The target is a cupin domain-containing protein from Arenibacter.

Target sequence: MSQMTKAYIAQPGTSELRWTGETSTYFLATGGLTGETICVVEEQAIRGESIPLHKHDDMECFYILEGEVMFYFGVEPGTEARAGAFVHIPGNTIHGFRIESEIARYLILTTPRHGEFYRAISLPATRATIGDEIIAQACQKYEVELVGPLPN

Starting minibinder sequence: MNKFLNAYFELAQEKYDESDEKTIDTQVDALEAGLEEFVENVDVEEITADEAQGVVTNLYAILEDLADYADEEFEEVFESALEFFEELIEEKRQ

The two are predicted to dock like this:
Amino acid sequence: MSQMTKAYIAQPGTSELRWTGETSTYFLATGGLTGETICVVEEQAIRGESIPLHKHDDMECFYILEGEVMFYFGVEPGTEARAGAFVHIPGNTIHGFRIESEIARYLILTTPRHGEFYRAISLPATRATIGDEIIAQACQKYEVELVGPLPN
Amino acid sequence: MNKFLNAYFELAQEKYDESDEKTIDTQVDALEAGLEEFVENVDVEEITADEAQGVVTNLYAILEDLADYADEEFEEVFESALEFFEELIEEKRQ
Repeated sequence: MSQMTKAYIAQPGTSELRWTGETSTYFLATGGLTGETICVVEEQAIRGESIPLHKHDDMECFYILEGEVMFYFGVEPGTEARAGAFVHIPGNTIHGFRIESEIARYLILTTPRHGEFYRAISLPATRATIGDEIIAQACQKYEVELVGPLPN
Repeated sequence: MNKFLNAYFELAQEKYDESDEKTIDTQVDALEAGLEEFVENVDVEEITADEAQGVVTNLYAILEDLADYADEEFEEVFESALEFFEELIEEKRQ
């Protein structure tokens, strides 16, 4: 028997917390915790924060808990996801998003590899500036391709 | 939300902001000093087992993240705090 993972409950406030700028990310499930099956994070972000257009083989799902998030798929006009919305992004789909409400909270469900990308571009405890070189290295390591700015 | 974990992170951020240089070494020093102050001032009667677990989880994550930059003093401070909170969790769950 190679390894065993255990069932667990992550009570509020017990998970690893990291920061990307003013966006907080709780790592509720990781590859290590789930035997390399899934990553689940809960994020809280503020108006105006955005992720530019990018793509990767890893699928992602979003579930909006609170607020409003504008999603962009390729060059198409954005589509708003409100609280209760589910978003599915297949692998190799060009996408990005922007926070439209004062705050937004959402779950992201993805692969363990893409979860490690989220760790690589975030910081524990302090909101130090992550440089473009670190972001580029993380993109290369975890096979994330930056495509361009969000459509207006 | 974990107000005790947030209080530690705020202390560490405050010490980082006070440093003259913003480097990985000053981040390490800030996390160490912040933890010492946090442990000294934490209200053991108020903190819950879950909140203390959140602190423990994040101290281990910081140790793993900063393994290449940590010195013996940093590791001793973190290990001492971990022992303190792990014992506190066990007591609260009895």

All structures and binding effects here are computed, and only experiments could confirm them.

The first variant changes D to T at position 50, in the binder's third helix, and ranks worse than the starting design. D50 rests against the target's loop residues Q11 and T14, whereas threonine only grazes them. Its branched shape may fit less well, and new contacts with target P124 and A125 do not compensate. The starting design remains the reference, the design to beat.

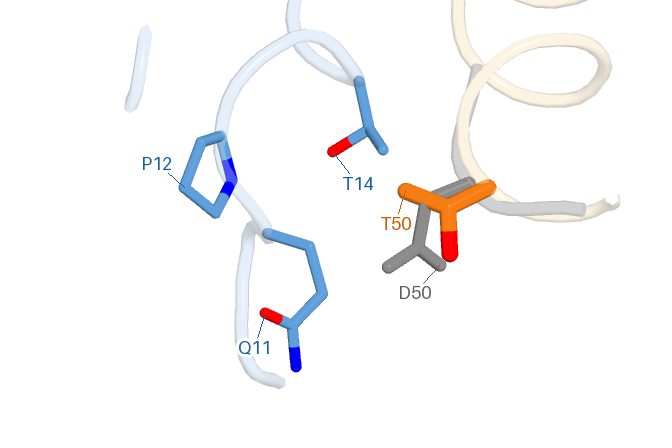
D to T at position 50 near target Q11, P12 and T14, with the old side chain gray, the new one orange and target residues blue. Here and below, any dashes link polar atoms that lie close in one sampled model; the text counts only contacts that most of the models share.

Combining Q to N at position 13, Y to R at position 16 and G to Q at position 54 sends computed binding far down. In the reference, the binder's Q13 and Y16, both on helix 1, hold the target's T126 to A128 loop, while its G54 skims target G13 and T14. The variant cannot be placed reliably, and no single mutation can be blamed.

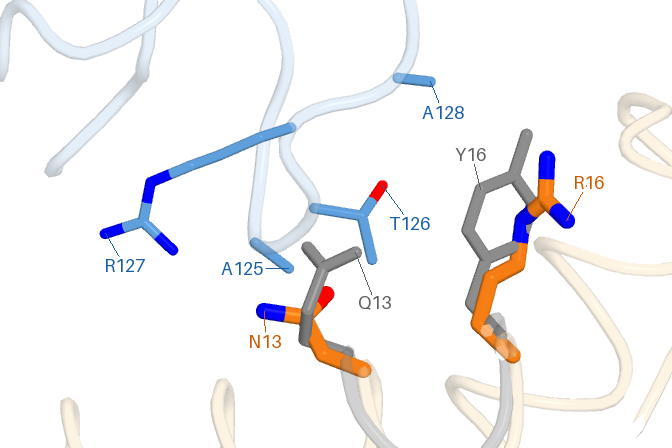
Q to N at position 13 and Y to R at position 16, overlaid on the reference pose near target A125 to A128.

With only Y to L at position 16, the ranking is essentially unchanged. Tyrosine touches target T126 and A128, and leucine keeps just T126. The aromatic ring therefore seems dispensable, but the reference stays.

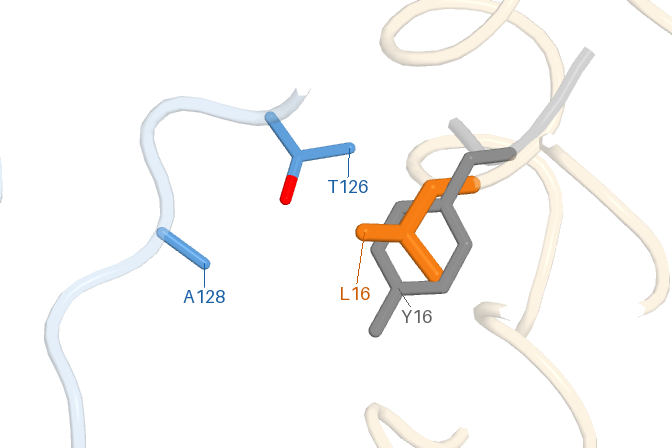
Y to L at position 16 beside target T126 and A128.

Changing D to I at position 65, in helix 3, ranks far worse. Aspartate forms salt bridges with target R18 and R119, while isoleucine merely leans on target P124. A hydrophobic contact is apparently a poor substitute for a negative charge beside these arginines.

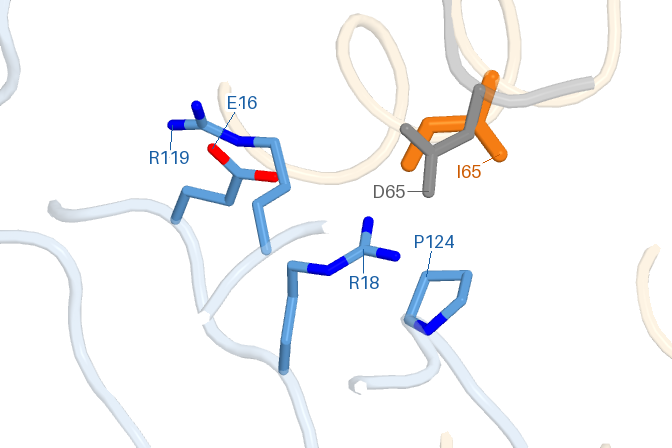
D to I at position 65 among target E16, R18, R119 and P124.

A variant with D to E at position 50, T to V at position 57 and N to K at position 58 comes out far behind in the prediction. Binder T57 and N58 hydrogen-bond to the target backbone at T14, S15 and L17. Valine lacks the hydroxyl and lysine the amide, which may explain why no dependable pose emerges, though the change at position 50 could also contribute.

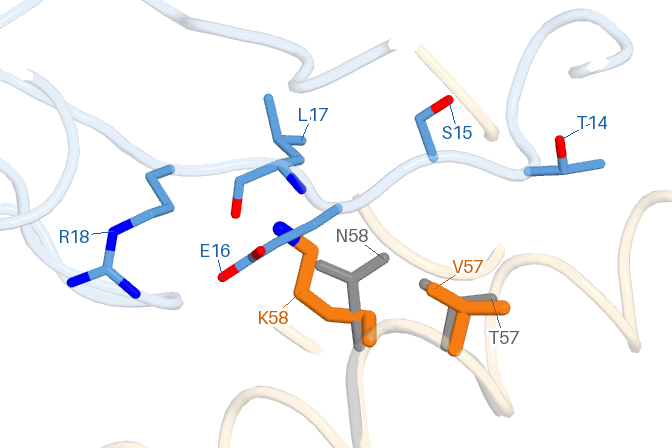
T to V at position 57 and N to K at position 58, overlaid on the reference pose near target T14 to R18.

Pairing F to N at position 9 with D to N at position 43 ranks better. On helix 1, phenylalanine lies against target L17 and A125. Asparagine keeps A125 and trades L17 for a hydrogen bond to target W19. Position 43, in a binder loop, has no lasting target contact either way. The new bond may help, but the mutations are not tested separately. Both enter the reference.

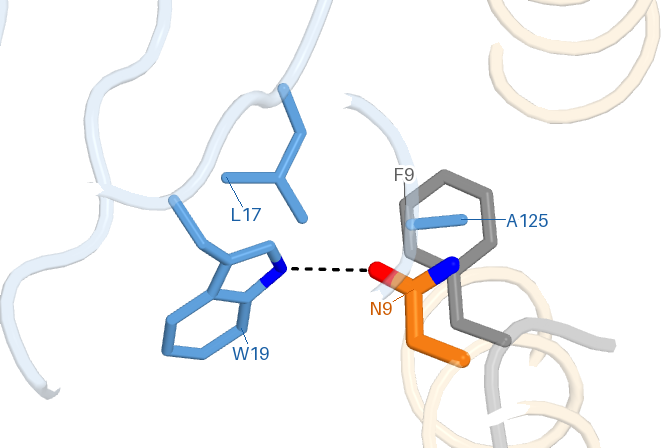
F to N at position 9 near target L17, W19 and A125.

Computed binding goes up with N to M at position 9, L to H at position 31 and E to Q at position 32. Methionine gives up the bond to target W19 and nestles against L17 and P124. Histidine, on helix 2, also meets P124, where leucine only brushed A125 and T126. Position 32 stays off the interface. Packing around the proline plausibly outweighs the lost hydrogen bonds, including one from binder Q13 to target R127. All three mutations carry forward.

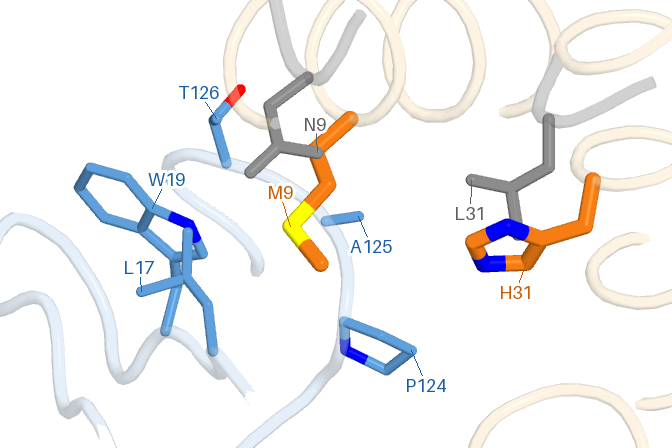
N to M at position 9 and L to H at position 31 near target L17, W19 and P124 to T126.

Next, Q to R at position 27, in helix 2, comes out ahead in the prediction. Glutamine by now only grazes target L123, and arginine is scarcely more engaged, brushing L123, A125 and A128. The benefit may be indirect, since binder D17 gains a salt bridge to target R127 and binder Q13 settles against A128. This becomes the reference.

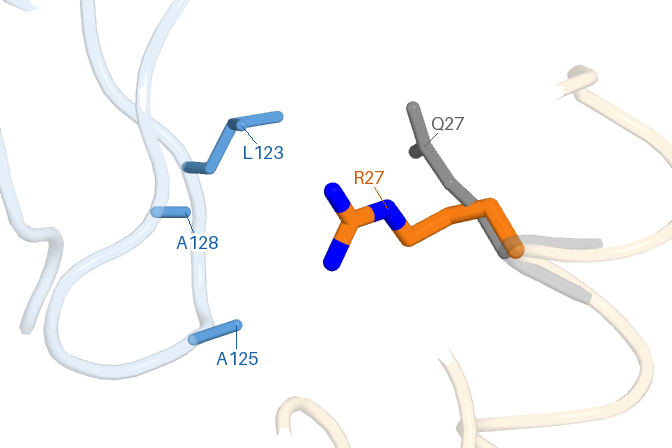
Q to R at position 27 near target L123, A125 and A128.

Replacing T with I at position 57 ranks far worse. Threonine hydrogen-bonds to the backbone of target T14 and touches S15, whereas isoleucine only rests against E16. Binder E10 also loses its links to target T126 and R127. Like the valine tried earlier, isoleucine is branched but has no hydroxyl, suggesting that the hydrogen bond is what matters.

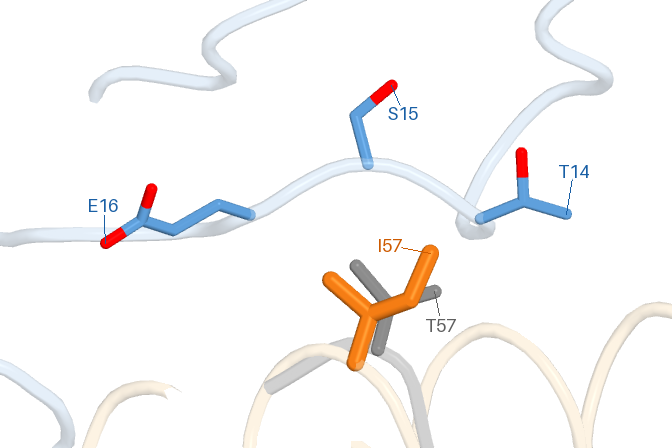
T to I at position 57 beside target T14, S15 and E16.

The mutation E to T at position 10, on helix 1, leaves computed binding about level. Threonine preserves the hydrogen bond to target T126, but the salt bridges from binder E10 and D17 to target R127 disappear. A new backbone hydrogen bond between binder M9 and T126 may offset them. The reference keeps E10.

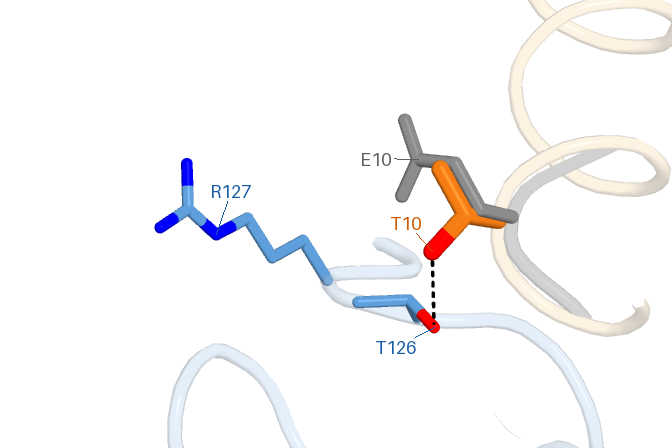
E to T at position 10 beside target T126 and R127.

Together, E to H at position 10, R to V at position 27 and G to L at position 54 fall far behind in the prediction. They replace the glutamate that holds target T126 and R127, shorten the side chain near L123, and add bulk beside G13 and T14. Crowding at position 54 is one possibility, but without a trustworthy pose the cause stays open.

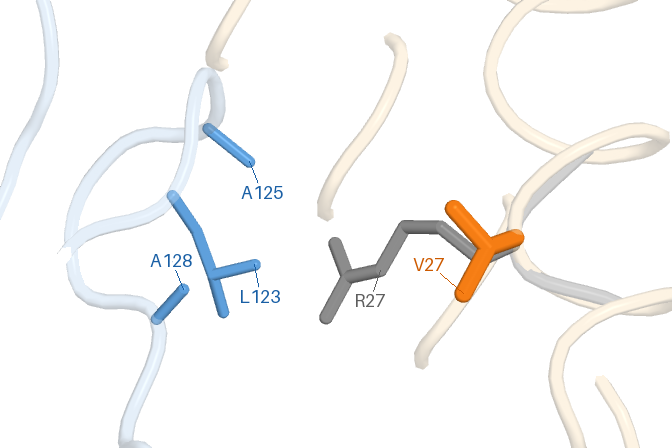
R to V at position 27, overlaid on the reference pose near target L123, A125 and A128.

The combination of M to Q at position 9, Q to F at position 13 and G to Q at position 54 ranks far worse. The binder adopts a different pose. Position 9, formerly against target L17, P124 and A125, now just skims P124. Position 13 lets go of A125 and A128, and position 54 finds no stable partner. Any of the three could drive the rearrangement.

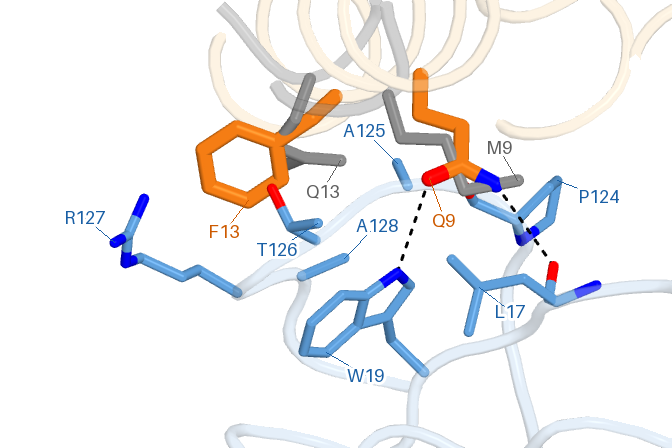
M to Q at position 9 and Q to F at position 13 near target L17, W19 and P124 to A128.

With N to M at position 2 and E to R at position 14, computed binding drops sharply. Binder N2 hydrogen-bonds to the backbone of target G13, which a methionine side chain cannot replicate, while binder E14 has no regular partner. The pose becomes uncertain. The lost amide is the likelier cause, although the charge reversal may matter too.

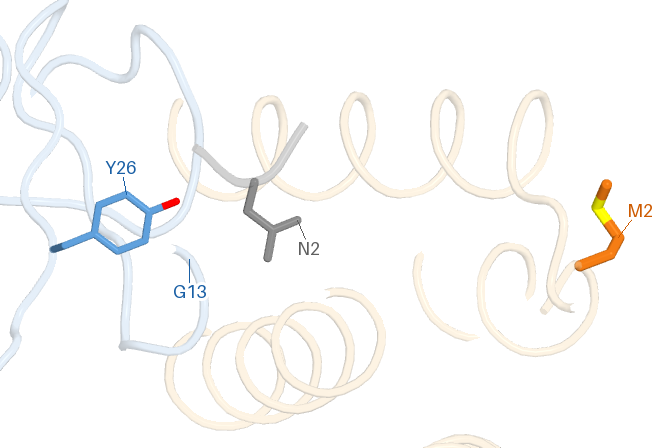
N to M at position 2, overlaid on the reference pose near target G13 and Y26.

On its own, N to A at position 58 comes out far behind in the prediction. Asparagine hydrogen-bonds to the backbone of target S15 and L17 and lies against E16. Alanine cannot make those bonds, and no convincing pose remains. Along with the earlier lysine variant, this points to the amide as an anchor.

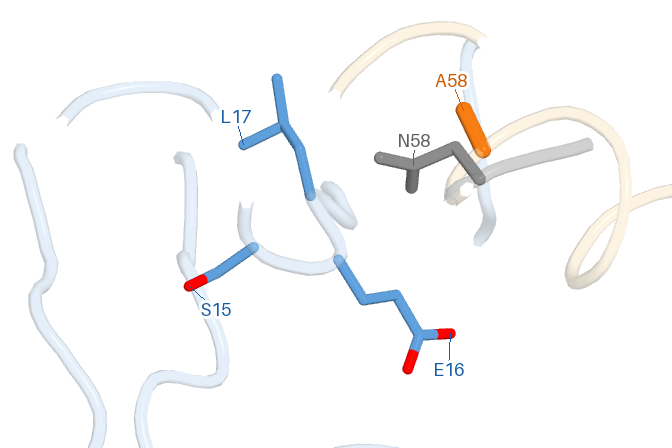
N to A at position 58 beside target S15, E16 and L17.

Changing M to I at position 1 and R to H at position 27 ranks far worse. The terminal methionine sits against target P12, G13 and Y26, but isoleucine only brushes L17, S24 and Y26. Histidine, like arginine, makes just glancing contacts. The pose shifts, breaking the bonds from binder E10 to target T126 and from binder D17 to target R127. Either mutation could be responsible.

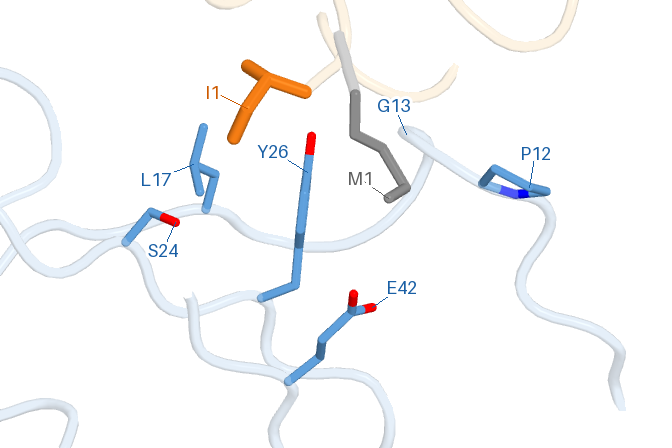
M to I at position 1 near target P12, G13, L17, S24, Y26 and E42.

Computed binding goes down steeply with M to W at position 9, E to Y at position 14 and Q to T at position 53. Tryptophan keeps target A125 but loses L17 and P124, and binder E10 releases target T126. Position 14 still makes no lasting contact, and position 53 still touches target T14. The large, rigid ring may fit poorly, though its effect is not isolated.

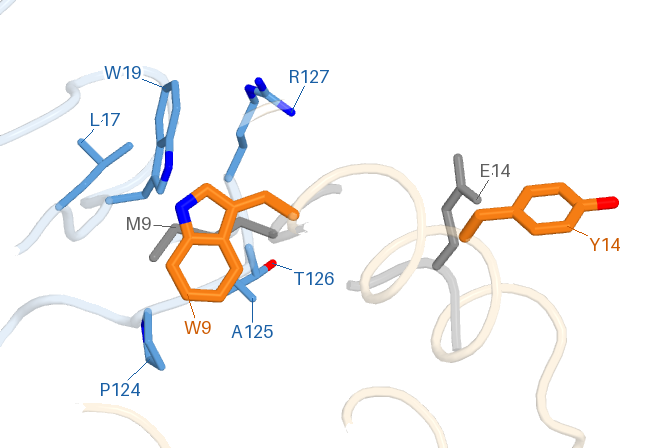
M to W at position 9 and E to Y at position 14 near target L17, W19 and P124 to R127.

The best design is the reference established by Q to R at position 27, which also carries M9, H31, Q32 and N43. It ranks far better than the start and has a confidently predicted interface.

Final sequence: MNKFLNAYMELAQEKYDESDEKTIDTRVDAHQAGLEEFVENVNVEEITADEAQGVVTNLYAILEDLADYADEEFEEVFESALEFFEELIEEKRQ

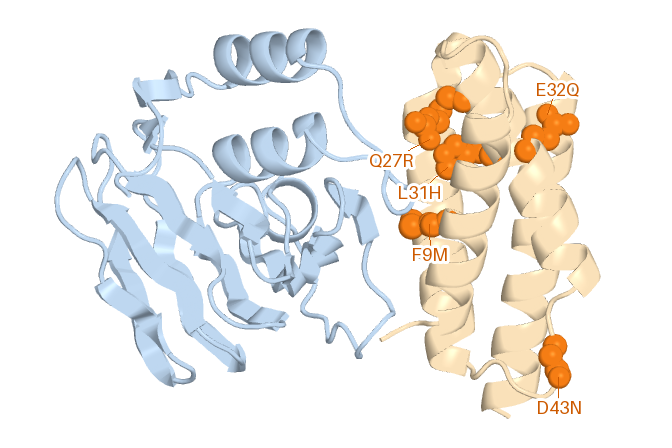
The final complex, with the target pale blue, the binder pale orange and side chains that differ from the start as orange spheres.

Along the target's Q11 to R18 stretch, the predictions favor polar side chains on helix 3: a hydroxyl at binder position 57 and an amide at 58 to bond with the backbone, and aspartates at 50 and 65, the latter facing target R18. Less certainly, they favor keeping binder M1 and N2 beside target G13.

Around the target's L123 to A128 loop, they favor arginine at binder position 27 and, on evidence from combined mutations, flexible methionine at 9, glutamine at 13 and histidine at 31. Position 10 accepts glutamate or threonine, both bonding to target T126, and position 16 tolerated leucine in the starting design. The clearest things to avoid are hydrophobic replacements at 57, 58 and 65. Enlarging binder G54 also looks risky, though it was never tested alone.